# Side-chain preferences of a minibinder against ribosomal protein bL25

A tyrosine on a β-strand of the large ribosomal subunit protein bL25, from Cyanobacteriota, offers a binder both an aromatic ring to lean on and a hydroxyl group for hydrogen bonding. From there the site spreads across neighbouring strands to several loops and a positively charged helix. The binder is a 69-residue minibinder that meets this surface with two helices. Every structure and effect described here is computed, and none rests on a binding measurement.

Target sequence: MSLTINASTRSPKSNNRALRRNGQIPATVYGHKGADSIAISLNAKETTTLLREATINNTMIEVNVIDGDFKGKTLLREVQNHPYKNSVYHLSFFAIESQSKIEVDIPLHFVGVPVGVKVGGGSIDTIKNFVRVACAPSNIPSSFEIDIAPLEIGKGVHVNEIAYPEGVKPVTDGTALVVTILKK

Starting binder sequence: EDFGIMADRMHRELGRESFRRMREEVQRRRPSASEDELEDIVEGYRLQFNREFQQLSKELQELQRRLNQ

Backbone model:
């Protein structure tokens, strides 16, 4: 669930081309002191390994800035790939330990075979695979399971119909549909 | 608190817009621009984003101080 990466500080105006040529990836940590940010660099090989396991807006990553004043848990907020090279251009990490609440994307798992499919001959239309919620950093759900077995053709589940744990509130519009059963 | 979430949302929104604009300019210039010119464009957008986020961060911090007086 939690991953770790070491980082070094860099000038915000550093020559990022030279960094990338030398096997490093520019990145930013923000949110550790209000809206302030720290310009950092990462080893490219370690970054590639990290990105195989990390999910944007979901995976908690401990970033250790070896030559700076930051060590703490973050969420991976953005991976920018180079627009014309097959390489990672930049990463952004949101520091979460000082936050009373954070926004995180929680995967949805639909369980059961809908009656509208089994009996009615319909099909499942999955509209959202995640729902964005606000919660304390210590209280991040791993997933939500949604029982779709009772759904008939023309029925679905909306964001506000999900059973949220204590302390977890949806940010996504509650009237939005996450799954529905369509006739064939 | 609220300002942490707001700074997070602003960072994500500014970053997305900066990246979109950068991709559009690279696409427009790509067949004729050299590799060095394209790299300058890409880095220019990153620097502009950093400046914009730092400026908004200062504005958020000032607003927070005034609300806490």
């Amino acid at each position: 669930m939690s991953l770790t990466i070491n980082a070094s500080t860099r000038s915000p105006k550093s020559n990022n081309r030279a960094l990338r040529r030398n096997g490093q990836i520019p990145a930013t940590v923000y949110g550790h002191k209000g809206a302030d940010s720290i310009a950092i660099s990462l080893n490219a090989k370690e970054t590639t390994t990290l990105l195989r396991e990390a999910t944007i807006n979901n995976t908690m990553i401990e970033v250790n800035v070896i030559d700076g004043d930051f060590k703490g848990k973050t969420l991976l907020r953005e991976v920018q790939n180079h627009p014309y090279k097959n390489s990672v251009y930049h990463l952004s990490f949101f520091a979460i330990e000082s936050q009373s609440k954070i926004e995180v994307d929680i995967p949805l798992h639909f369980v059961g075979v809908p009656v509208g499919v089994k009996v009615g001959g319909g099909s499942i239309d999955t509209i959202k695979n995640f729902v964005r919620v606000a919660c304390a950093p210590s209280n991040i759900p791993s997933s939500f399971e949604i029982d779709i077995a009772p759904l008939e053709i023309g029925k679905g589940v909306h964001v506000n119909e999900i059973a949220y744990p204590e302390g977890v509130k949806p940010v996504t519009d509650g009237t939005a549909l996450v799954v529905t059963i369509l006739k064939k | 608190e609220d300002f942490g979430i707001m700074a997070d949302r602003m960072h994500r929104e500014l970053g997305r817009e900066s990246f979109r604009r950068m991709r559009e300019e690279v696409q427009r210039r790509r067949p004729s621009a050299s590799e060095d010119e394209l790299e300058d464009i890409v880095e220019g957008y990153r620097l502009q984003f950093n400046r914009e986020f730092q400026q908004l961060s200062k504005e958020l911090q000032e607003l927070q101080r005034r609300l806490n007086q």

In the starting model, Asp8 and His11 of binder helix 1 and Phe53 of helix 2 gather around that tyrosine, Tyr30. Helix 1 also reaches the target's Arg77 and Glu103, while acidic residues of helix 2 face its Arg17, Arg20 and Lys85. Each step makes one or more changes to the best design so far and is compared with that design.

## Helix 1 and the target's strands

The first step, I5H, near the start of helix 1, is predicted to diminish binding. The binder's Ile5 rests against the target's Lys101 and Glu103, whose charged ends sit on hydrocarbon stems. A flat, polar imidazole may suit those stems less well than a branched aliphatic group, although the variant cannot be placed reliably enough to tell. Ile5 stays.

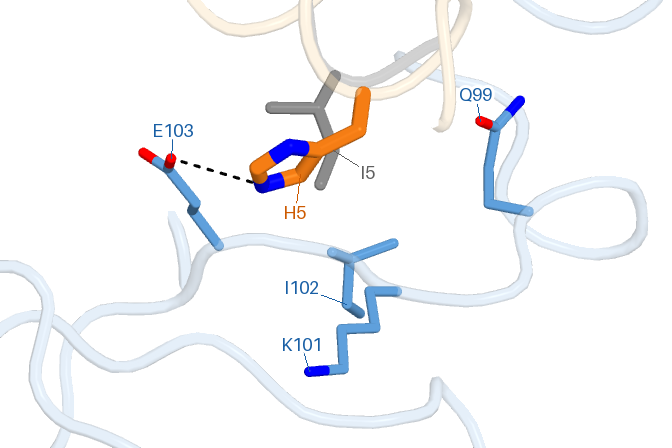
I5H beside target Lys101, Ile102 and Glu103, with the old side chain in gray, the new one in orange and target residues in blue. The close-ups each come from a single predicted structure, whose polar contacts are dashed; the text counts only contacts that most of the models share.

R12W, two turns further along, also diminishes predicted binding. The binder's Arg12 lies close to the like charges of target Arg77 and Arg132, yet it packs against the former and forms a salt bridge with target Glu103. Tryptophan removes any repulsion but cannot keep the bridge. Its own position is uncertain, so the lost charge pair and the bulky ring are only candidate explanations. Arg12 is retained.

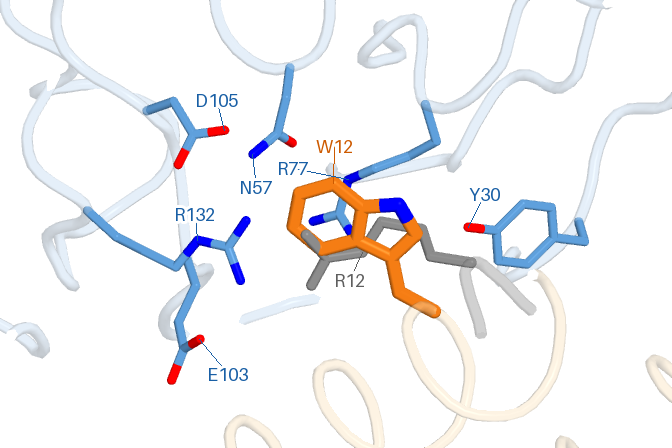
R12W among target Tyr30, Arg77, Glu103 and Arg132.

G15T, in the middle of helix 1, is predicted to boost binding and is carried forward. Glycine only grazes the target's Glu78 and Gln80, whereas threonine settles against Glu78. A small side chain may fill spare room here, and replacing a flexible glycine probably steadies the helix as well.

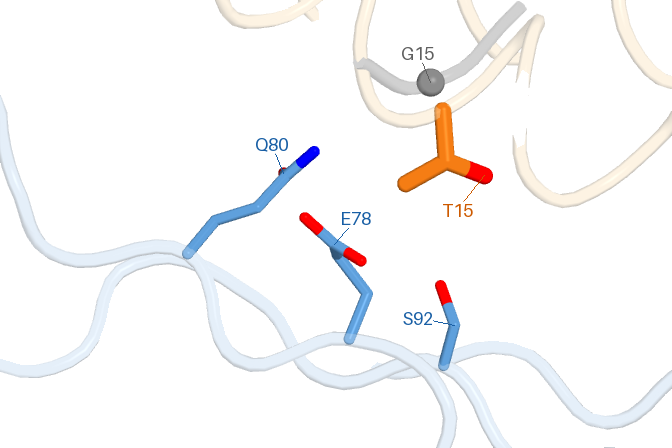
G15T with target Glu78, Gln80 and Ser92.

One turn later, F19Y is predicted to diminish binding sharply, and phenylalanine stays. At this stage the binder's Phe19 lies against target Gln80 and Asn81, while the tyrosine variant has no dependable bound arrangement. The two residues differ only by a hydroxyl, which suggests that the ring tip lacks either the space or a suitable partner for a polar group.

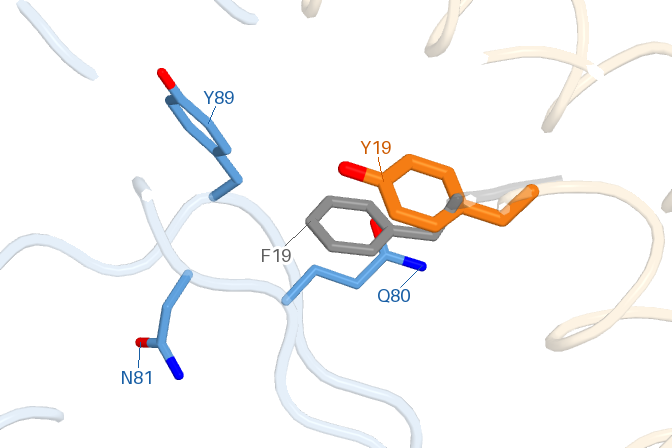
F19Y near target Gln80, Asn81 and Tyr89.

With H11F, also in helix 1, predicted binding is boosted, and the variant becomes the best design so far. Histidine contacts target Tyr30; phenylalanine keeps that contact and extends to Ala35 in the adjoining loop. A nonpolar ring is plausibly the better match for an aromatic ring and a methyl group. Contacts shift on helix 2 too: binder Asn50 and Gln54 now meet target Pro12, and binder Leu60 takes over from Ser57 against target Ala35.

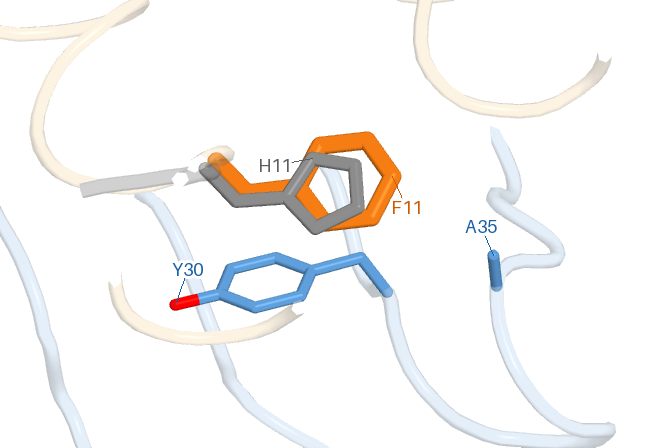
H11F beside target Tyr30 and Ala35.

F19N returns to position 19 and is predicted to diminish binding. In the best design so far, Phe19 touches target Gln80, Tyr89 and His90, whereas the shorter asparagine scarcely reaches Gln80. Binder Arg16 also loses its packing and salt bridge with target Glu78, and binder Phe49 parts from target His90. Together with the tyrosine result, this suggests a need for nonpolar bulk without a polar tip. Phe19 is kept.

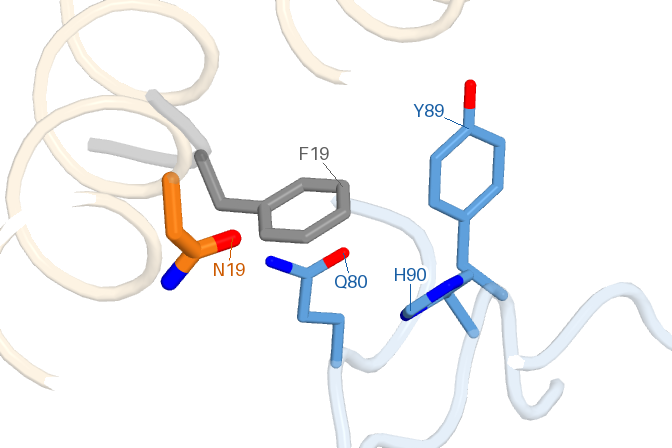
F19N with target Gln80, Tyr89 and His90.

T15A leaves predicted binding about the same. Alanine gives up threonine's packing against target Glu78 and makes a backbone hydrogen bond with target Gln80. Binder Phe11 and Arg16 also lose their packing against target Ala35 and Glu78, respectively. Since alanine does about as well, the earlier gain may owe more to replacing glycine than to any contact peculiar to threonine. Thr15 remains.

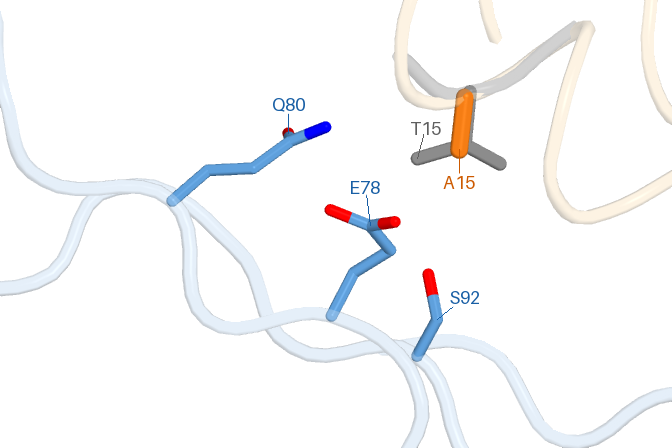
T15A near target Glu78, Gln80 and Ser92.

G4Q, at the beginning of helix 1, is predicted to diminish binding greatly and is dropped. The binder's Gly4 makes only glancing contact with target Phe94 and Gln99, and no trustworthy complex emerges with glutamine. The helix may pass too close to the target here to admit a long side chain. Sparse contacts at a glycine need not mean that there is space to fill.

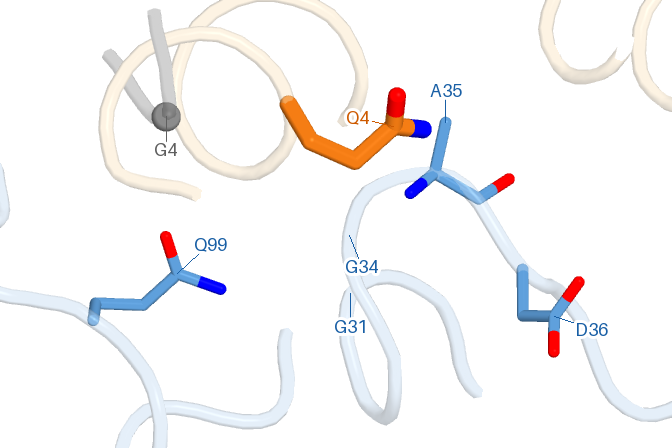
G4Q, superimposed on the earlier design's pose, with target Gly31, Gly34, Ala35, Asp36 and Gln99.

## Helix 2 and the basic patch

R46Q, in the middle of helix 2, is predicted to boost binding and is adopted. Arginine lies against target Asn16, Pro26 and Tyr89, but brings its positive charge near target Arg10. Glutamine still touches Asn16 and Tyr89, and forms hydrogen bonds with target Arg20 and Tyr89, including a backbone bond with the latter. Relief of charge repulsion is a likely contributor.

The binder's nearby acidic residues also change partners. Glu35 and Asp36 gain salt bridges with target Lys85 and Arg17, respectively, and Glu43 gains a hydrogen bond to target Asn16, while Glu39 loses its bridge to target Arg20.

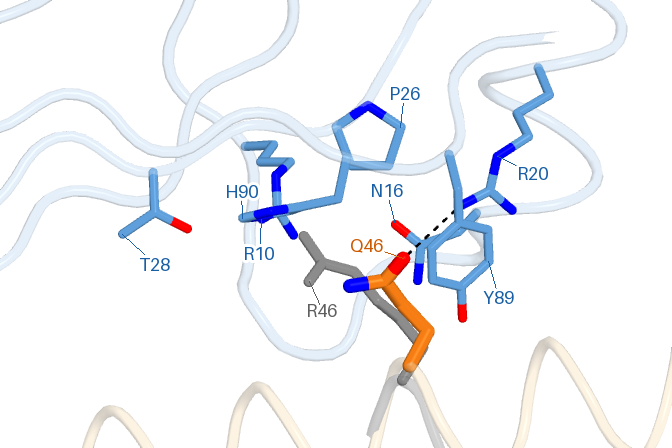
R46Q among target Arg10, Asn16, Arg20, Pro26 and Tyr89.

E35D, at the start of helix 2, makes little difference to predicted binding, so glutamate stays. The shorter aspartate loses the salt bridge to target Lys85 and merely brushes target Tyr84. That bridge appears to be worth little, as is common for charge pairs at the edge of an interface, where water competes for both partners.

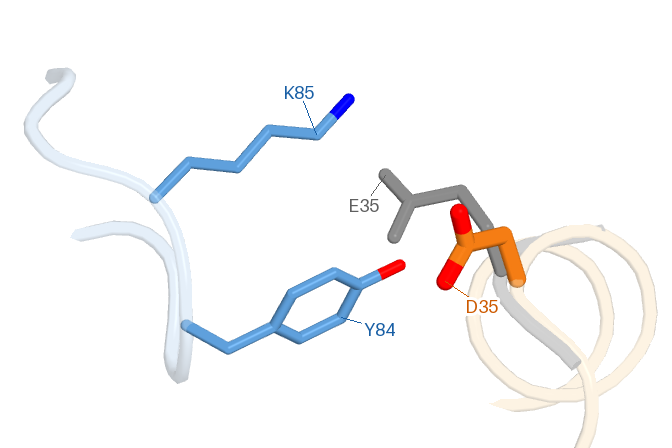
E35D beside target Tyr84 and Lys85.

## The two ends of the interface

Back on helix 1, I5Y is predicted to diminish binding. Isoleucine now contacts target Lys101, Ile102 and Glu103. Tyrosine keeps all of these, adds target Ala134 and forms a hydrogen bond with Glu103, so the contacts do not explain the loss. As histidine also fares worse, the position may prefer an aliphatic shape to a ring with a polar group. Ile5 is again retained.

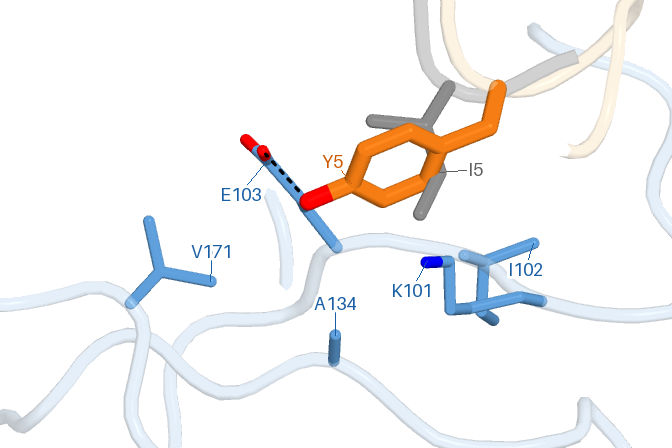
I5Y with target Lys101, Ile102, Glu103 and Ala134.

At the opposite end, D36P leaves predicted binding essentially unchanged and is not adopted. Aspartate pairs with target Arg17, whereas proline has no lasting contact with the target. Binder Phe19 also loses touch with target Tyr89, and binder Glu39 loses its hydrogen bond to target His82 and its packing against Tyr84. Proline is often tolerated in the first turn of a helix, and neighbouring acidic residues may cover for the missing charge.

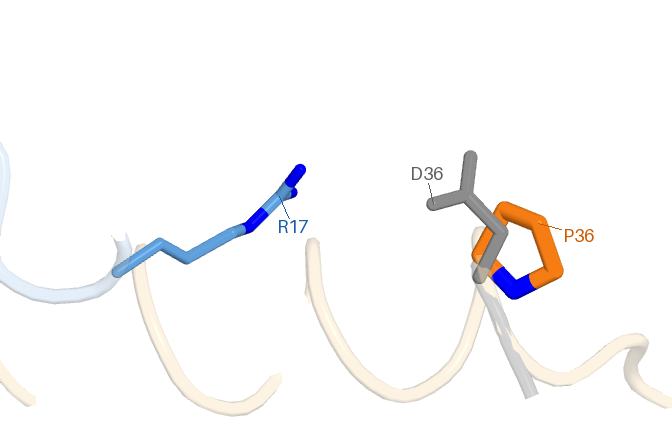
D36P near target Arg17.

The combination D8T+R9Q+R30Q, all on helix 1, is predicted to diminish binding severely and is discarded. Before the change, binder Asp8 forms a hydrogen bond with target Tyr30, packs against Tyr30 and Phe94, and makes a salt bridge with Arg77. Binder Arg9 pairs with target Glu103, and binder Arg30 leans on target Tyr84.

The variant's placement is unresolved, but neither Thr8 nor Gln9 carries the charge needed for a salt bridge. The loss of the well-connected Asp8 is a plausible cause, although its effect cannot be separated from those of the other two changes.

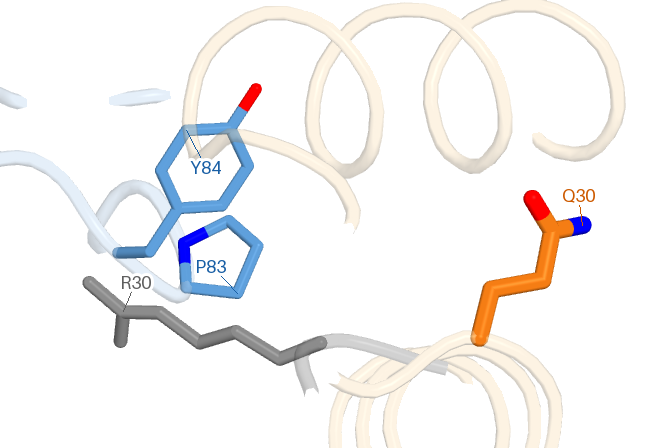
R30Q, superimposed on the earlier design's pose, with target Pro83 and Tyr84.

## Helix 2 and the surface around target Tyr89

Q46L has no appreciable effect on predicted binding, and glutamine remains in the best design so far. Leucine forfeits the hydrogen bonds to target Arg20 and Tyr89 and lies against target Asn16, Pro26 and Tyr89, just as arginine does. Nonpolar packing may compensate for the lost bonds. The similar showing of two such different neutral residues supports the inference that arginine's charge is its drawback here.

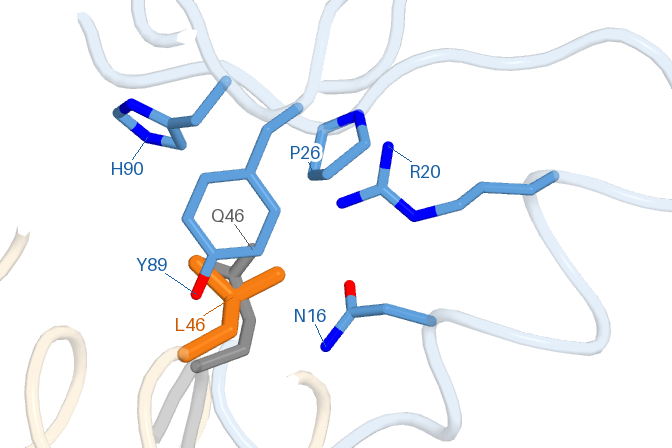
Q46L among target Asn16, Arg20, Pro26 and Tyr89.

V42Q+Q46F+N50D, on successive turns of helix 2, is predicted to boost binding, and all three changes are carried forward. Gln42 keeps valine's contact with target Pro83 and exchanges its packing and backbone hydrogen bond with target Tyr89 for a hydrogen bond to His82. Phe46 gives up glutamine's hydrogen bonds but spreads across target Arg10, Asn16, Pro26, Tyr89 and His90. Asp50 stays against target Pro12, trading asparagine's hydrogen bond to that residue's backbone for a salt bridge with Arg10.

Elsewhere, binder Arg23 reaches target Pro83, and binder Glu39 pairs with target Arg17 while releasing its hydrogen bonds to His82 and Tyr84. Broader packing and better charge matching could both contribute, but the gain belongs to the combination.

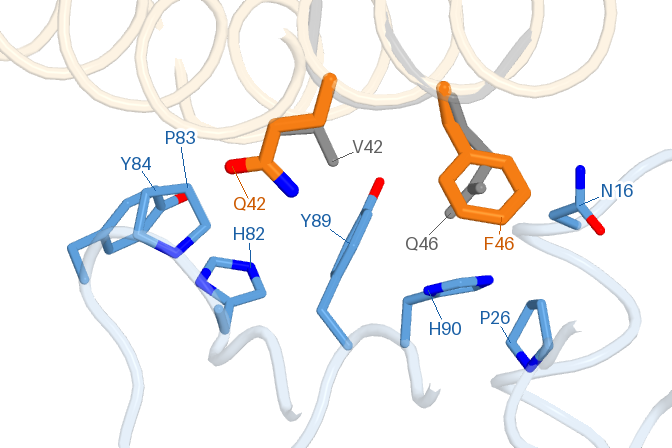
Q46F and V42Q with target Asn16, Pro26, His82, Pro83, Tyr89 and His90.

## The target's loops and their surroundings

Predicted binding holds steady with L60V, far along helix 2, and leucine is kept. Leu60 by now only skims target Ala35. Valine packs against it, but binder Phe3 loses its own contact with the same alanine, so one small nonpolar contact may simply replace another.

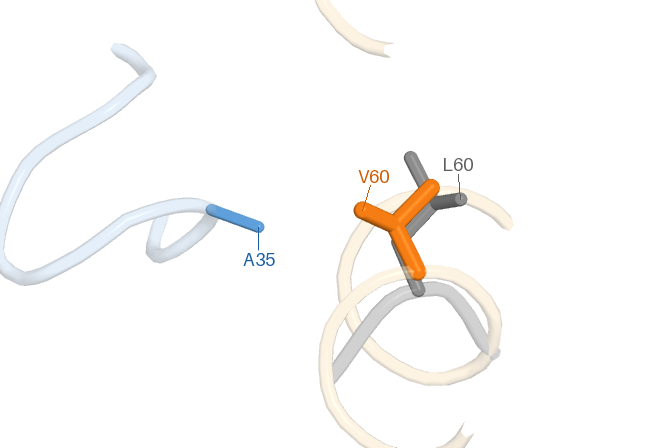
L60V beside target Ala35.

E39D+Q42E+F46L, on helix 2, likewise leaves predicted binding about level and is not taken up. Asp39 still touches target Arg17, but the salt bridge moves to target Lys85. Glu42 keeps the hydrogen bond to target His82, packs against His82 and Tyr89 in place of Pro83, and adds a backbone hydrogen bond with Tyr89. Leu46 retains target Asn16, Pro26 and Tyr89 but loses Arg10 and His90, and binder Asp50 slips off target Pro12. Gains and losses may cancel; in this setting, at least, position 46 does not appear to require an aromatic ring.

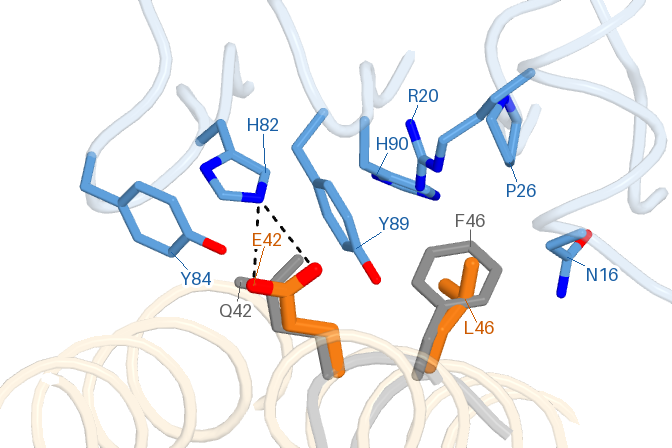
F46L and Q42E with target Asn16, Pro26, His82, Tyr89 and His90.

R30W, at the end of helix 1, is predicted neither to boost nor to diminish binding noticeably, so arginine stays. Both side chains rest on target Tyr84, and with tryptophan the binder's Asp50 loses its contact with target Pro12. Guanidinium and indole are both flat groups that can lie against a tyrosine, which may explain why either serves.

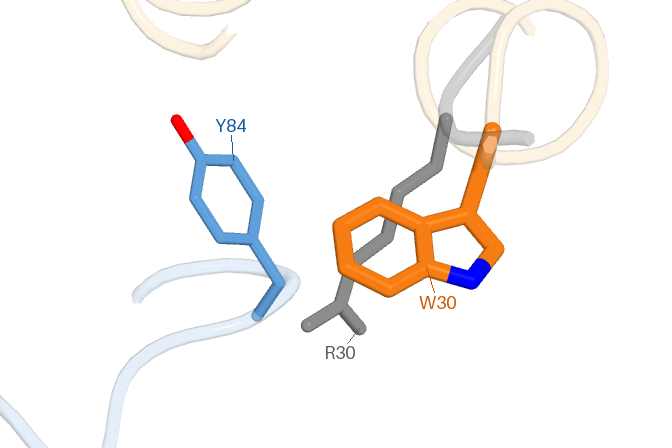
R30W beside target Tyr84.

## The interface as a whole

The best design overall carries H11F+G15T+V42Q+R46F+N50D, which together are predicted to boost binding greatly over the starting design. Its interface is modelled with confidence.

Final binder sequence: EDFGIMADRMFRELTRESFRRMREEVQRRRPSASEDELEDIQEGYFLQFDREFQQLSKELQELQRRLNQ

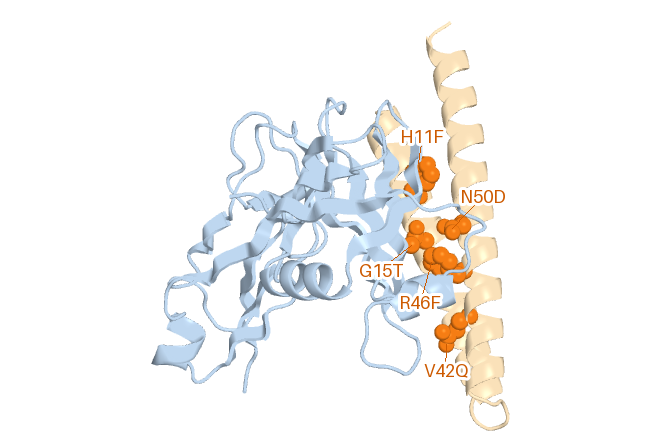
The whole final complex, with the target in pale blue, the binder in pale orange and the side chains that differ from the start as orange spheres.

On binder helix 1, the predictions favor isoleucine at position 5, phenylalanine at 11 against target Tyr30 and Ala35, and phenylalanine at 19 against target Gln80, Tyr89 and His90. They prefer threonine or alanine to glycine at 15, but glycine to glutamine at 4. They also favor keeping the charged residues that pair with target Arg77 and Glu103, namely Asp8, Arg9 and Arg12, although only Arg12 is tested alone.

On helix 2, they favor an uncharged residue at 46 against target Asn16 and Tyr89, with phenylalanine doing well alongside Gln42 and Asp50. Acidic side chains suit the target's basic patch, while the outlying positions 30, 35, 36 and 60 tolerate the substitutions tried without benefit. The changes to avoid, by these predictions, are histidine or tyrosine at 5, tryptophan at 12, a polar group at 19, the joint loss of charge at 8, 9 and 30, and a positive charge at 46 beside the target's Arg10.